# A nanobody against a bacterial DUF2442 domain-containing protein

How do you grip a patch of β-strands where greasy side chains lie among histidines and acidic residues? A binder has to cover the hydrocarbon while leaving the polar groups either a partner or access to water. That is the problem posed by our target, a bacterial DUF2442 domain-containing protein.

Here is the target: MNPRVVTVIPHENYSLHILFDNNEWRVFDVKPYLERGIFKQLKNQDLFNTVVVNDGTVLWQNEADFCPDTLYELSIVLNELSEQNKR

And here is the starting nanobody: QVQLVETGGGLVQPGGSLRLSCAASGFDLADNVTGWARQVPGKGLEWVSYILDEDLIFYQDSVKGRFTISRDNAKSTVYLQMNSLKPEDTAVYYCATISVKRGKGAQIASWGQGTQVTVSS

All the structures and binding effects we discuss are computed predictions, not experimental measurements. Numbering runs sequentially along each chain, without an antibody scheme. Each mutant is made from the baseline, meaning the best design so far, and compared with it.

1. We begin with Y50W in CDR2. The tyrosine rests against target Ile9 and His11 and hydrogen-bonds to His11 and His17. Predicted binding is sharply reduced, so we keep tyrosine. The mutant cannot be placed reliably on the target. Presumably the indole is too bulky here and cannot replace the hydroxyl's hydrogen bonds.

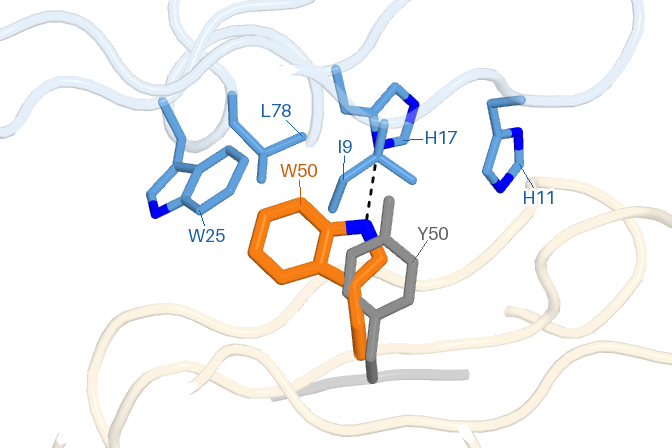
Y50W, with the old side chain gray, the new one orange, and target Ile9, His11, His17, Trp25 and Leu78 blue. In every panel, a dashed line is a polar contact in that particular model; only those that persist from model to model count as bonds in the text.

2. S99G removes a CDR3 side chain that only grazes target Thr7. The modelled interaction gets weaker, and serine stays. Glycine makes no lasting contact, and binder Gln107 loses its hydrogen bond to the backbone of target Val8. A more flexible loop may be to blame.

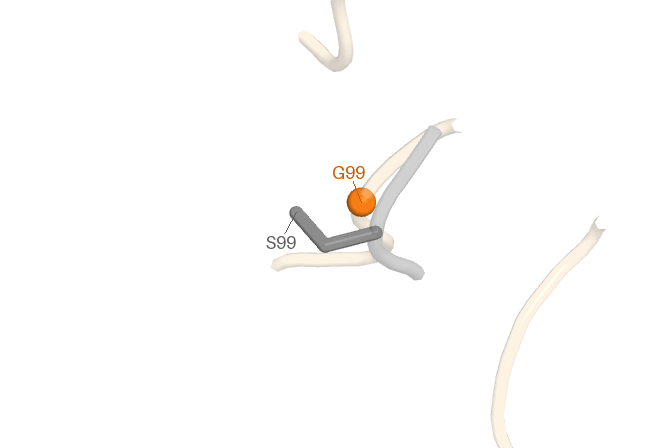
S99G, with no target residue near enough to draw.

3. Now take D53T in CDR2, where the aspartate brushes target Trp25. Predicted binding is improved, and this becomes the baseline. Threonine's own contact is just as light, but CDR3 changes: binder Arg102 meets target Val6, and binder Gly105 forms a backbone-to-backbone hydrogen bond with target Val53. Binder Tyr50 meanwhile loses its packing against target Ile9. The benefit may be indirect, through how the loops settle.

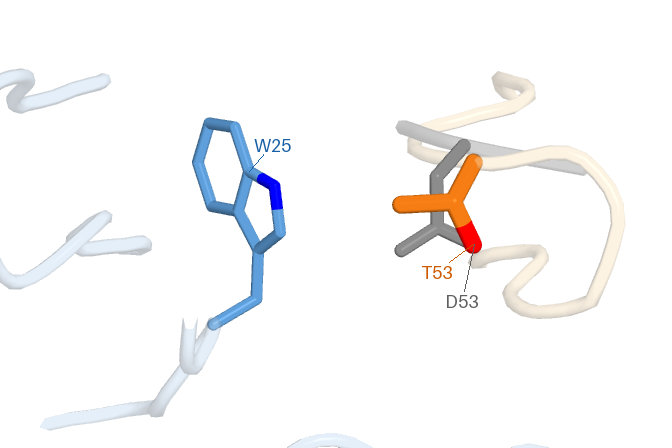
D53T beside target Trp25.

4. F58W enlarges a CDR2 ring that lies against target His11 and His17. The modelled interaction gets stronger, and we carry the edit forward. Tryptophan retains the histidines and also reaches target Leu78, so the gain probably comes from covering more nonpolar surface.

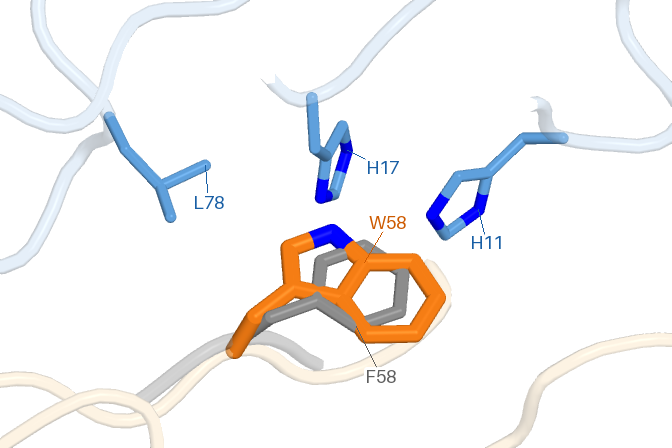
F58W with target His11, His17 and Leu78.

5. Nearby, L56W replaces a leucine nestled against target Trp25 and Leu78. Predicted binding is greatly reduced, and the baseline stands. The tryptophan keeps Trp25, but the nanobody shifts, and neither it nor binder Leu52 still packs against Leu78. New CDR3 contacts with target Val6 and Thr7 do not compensate. The ring seems too large for the original fit.

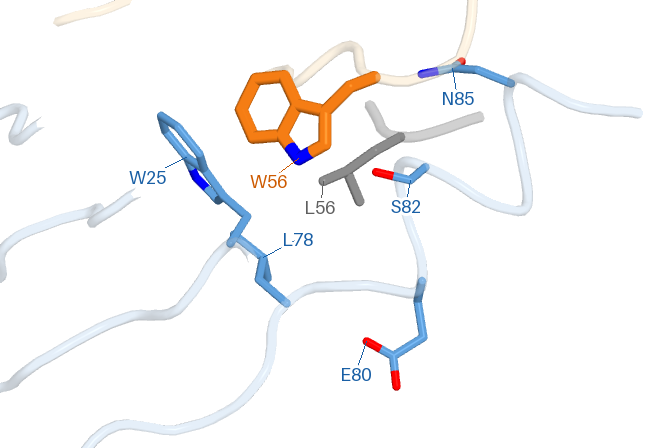
L56W with target Trp25, Leu78, Glu80, Ser82 and Asn85.

6. L52P changes the other CDR2 leucine lying across target Trp25 and Leu78. We get a weaker modelled interaction and retain leucine. Proline holds on to Trp25 alone. It likely lacks the reach for Leu78, and may also constrain the backbone.

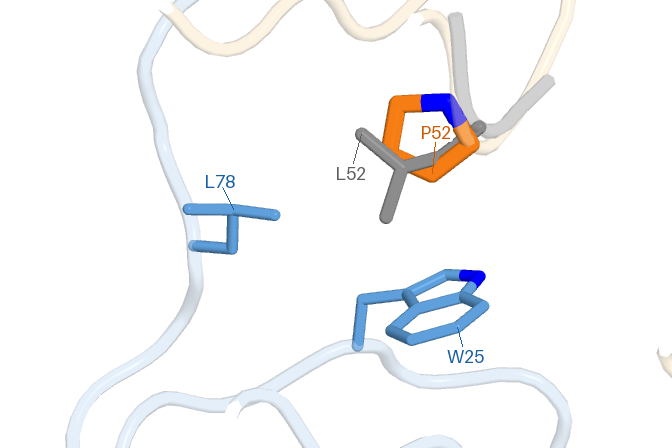
L52P with target Trp25 and Leu78.

7. In CDR3, K101R exchanges a lysine that skims target Val6 and Thr7. Predicted binding is essentially unchanged, so lysine remains. Arginine skims the same residues, apparently offering the same charge and nothing more.

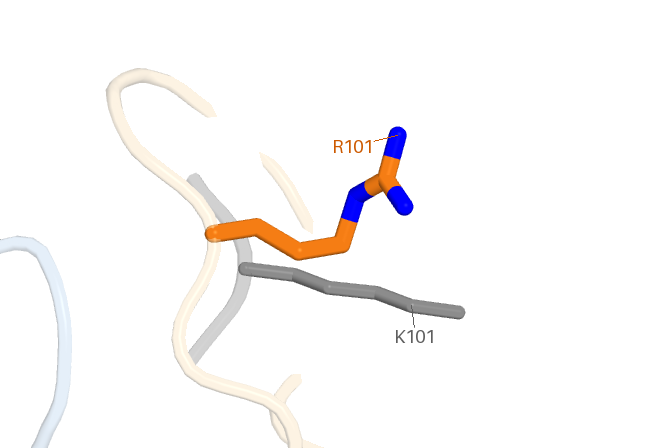
K101R, with no target residue within drawing range.

8. V33A trims a CDR1 valine that leans on target Trp25. Here predicted binding is reduced, and we drop the edit. Alanine has no persistent contact with the target, suggesting that valine's methyl groups are needed to reach the ring.

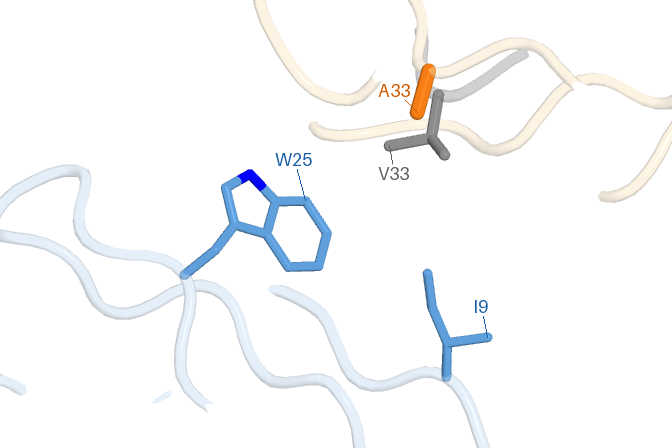
V33A with target Ile9 and Trp25.

9. Q107N shortens a CDR3 glutamine lying along target Thr7 and Val8. The modelled interaction holds about level, and the baseline stays. Asparagine only just reaches those residues, so the closer packing probably contributes little.

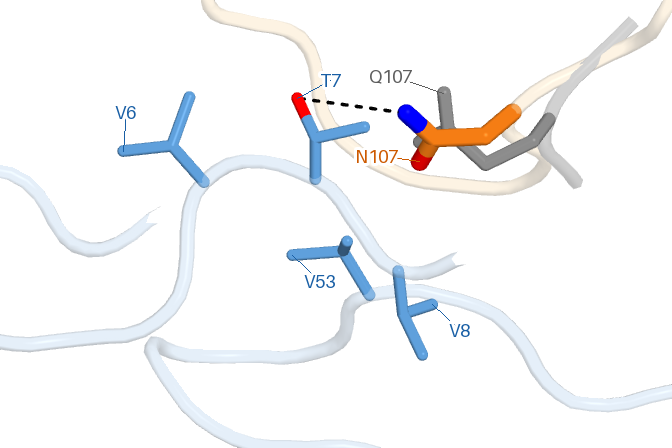
Q107N with target Val6, Thr7, Val8 and Val53.

10. D55R reverses a charge in CDR2, where the aspartate has no regular partner on the target. Predicted binding hardly moves, and we keep aspartate. Arginine makes glancing contact with target Glu80 and Leu81. Opposite charges meeting so loosely, likely surrounded by water, may gain very little.

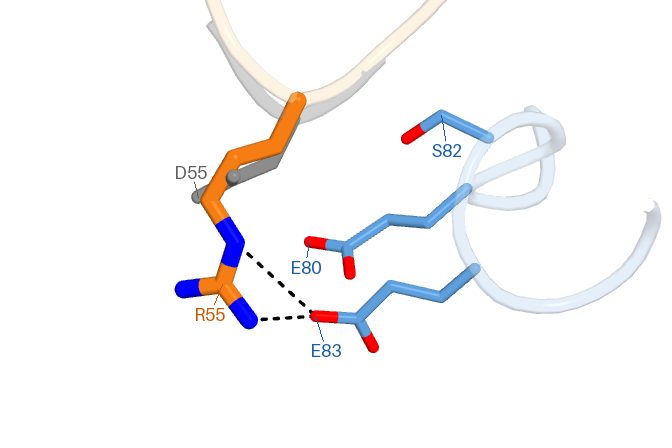
D55R with target Glu80, Ser82 and Glu83.

11. With L52N we return to the leucine against target Trp25 and Leu78. The modelled interaction gets much weaker, so leucine stays. No dependable bound arrangement emerges. Asparagine is near leucine in size, which suggests that polarity suits this greasy spot even less than proline's short reach does.

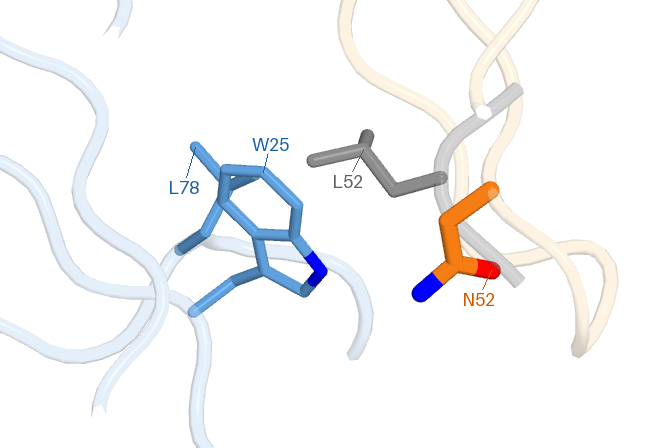
L52N laid onto the earlier design's pose, with target Trp25 and Leu78.

12. I57R puts a charge on a CDR2 position whose isoleucine makes no sustained target contact. Predicted binding is about the same, and the edit is set aside. Arginine brushes target Leu78 and Glu80, apparently too lightly to matter.

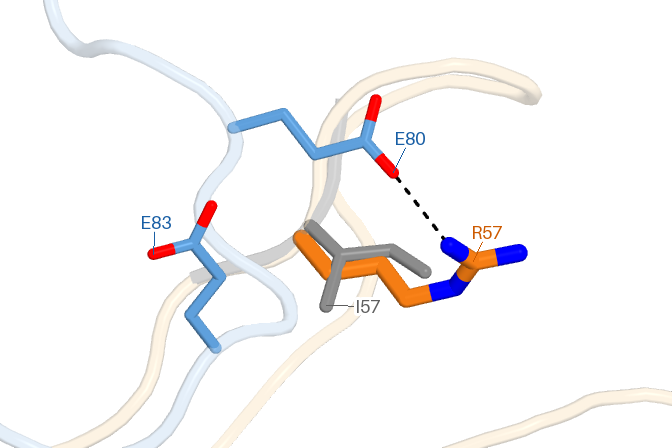
I57R with target Glu80 and Glu83.

13. R102K alters the CDR3 arginine that rests on target Val6. We see no real change in the modelled interaction and keep arginine. Lysine lets the contact go, implying that it carries little weight.

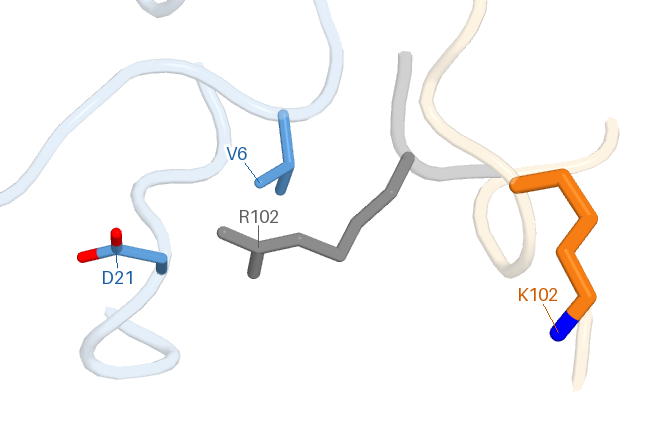
R102K with target Val6 and Asp21.

14. V100T swaps a methyl for a hydroxyl in CDR3, against target Leu19 and Trp25. Predicted binding stays roughly level, and valine remains. Threonine keeps the same partners, probably because it shares valine's branched shape. Elsewhere, binder Val33 picks up target Ile9 while binder Arg102 leaves target Val6.

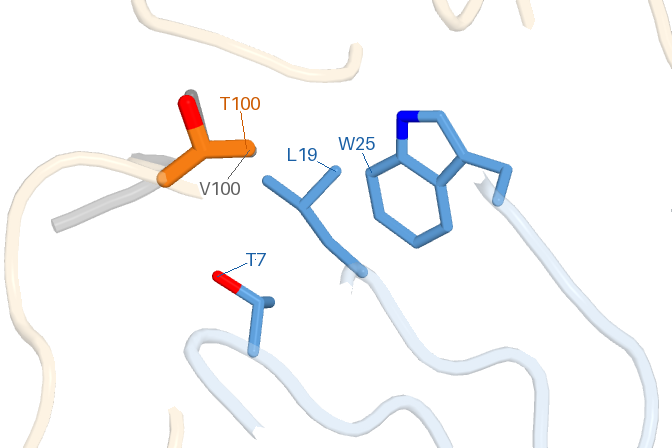
V100T with target Thr7, Leu19 and Trp25.

15. I57S puts a small polar residue in place of that unengaged CDR2 isoleucine. The modelled interaction is much as before, and the baseline holds. Serine grazes target Leu78, Glu80, Leu81 and Ser82. Taken with the arginine mutant, this suggests a tolerant position at the rim.

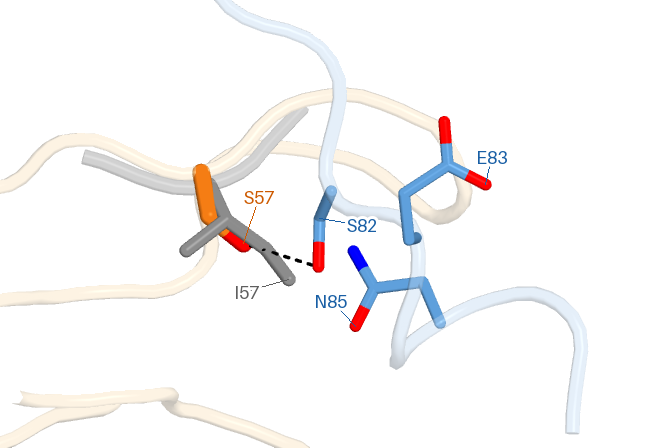
I57S with target Ser82, Glu83 and Asn85.

16. A106F adds a ring to a CDR3 alanine in faint contact with target Val52. Predicted binding is effectively unchanged, so alanine stays. Phenylalanine does settle against Val52, while binder Arg102 loses target Val6. The contacts do not clearly explain why the added packing brings no gain.

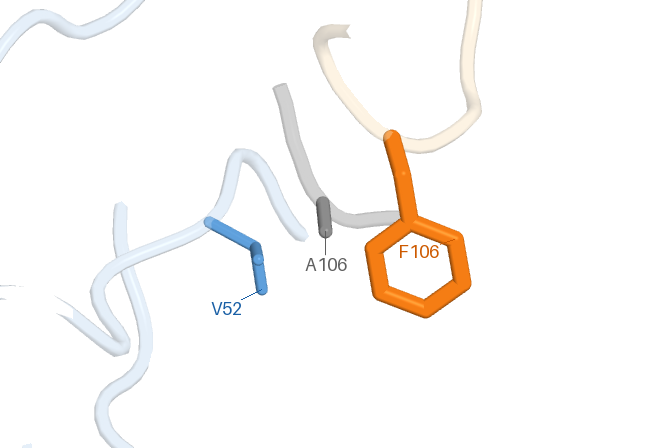
A106F beside target Val52.

So the best design overall carries D53T and F58W. Its predicted binding is greatly improved over the start, although the modelled interface is only moderately certain.

Here is its sequence: QVQLVETGGGLVQPGGSLRLSCAASGFDLADNVTGWARQVPGKGLEWVSYILTEDLIWYQDSVKGRFTISRDNAKSTVYLQMNSLKPEDTAVYYCATISVKRGKGAQIASWGQGTQVTVSS

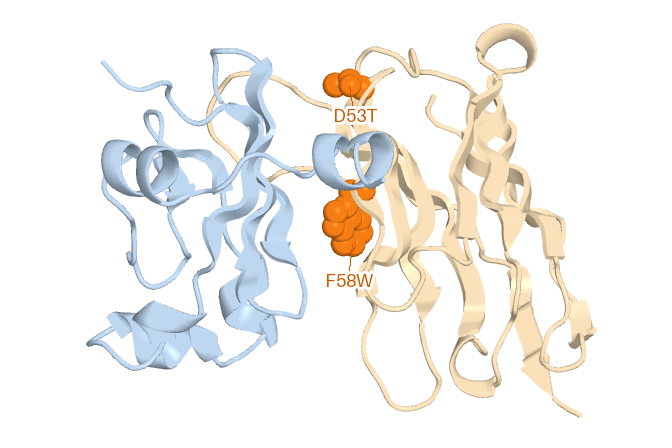
The final complex, with the target pale blue, the binder pale orange, and the D53T and F58W side chains as orange spheres.

What, then, does this target want? The predictions favor closely fitted nonpolar side chains around target Trp25 and Leu78: leucines at binder positions 52 and 56, and valine at 33. Against target His11 and His17 they favor binder Tyr50, with its hydrogen bonds, and Trp58, which extends to target Leu78. They also prefer threonine to aspartate at binder position 53, and serine to glycine at 99, perhaps for the shape of the loops.

They argue against tryptophan at binder positions 50 and 56, asparagine or proline at 52, and trimming 33 to alanine. Arginine at 55 or 57 buys no clear predicted gain, nor do the CDR3 edits tried at 100, 101, 102, 106 and 107. Above all, the predictions favor preserving the fit of CDR2 and adding bulk there only where existing contacts survive.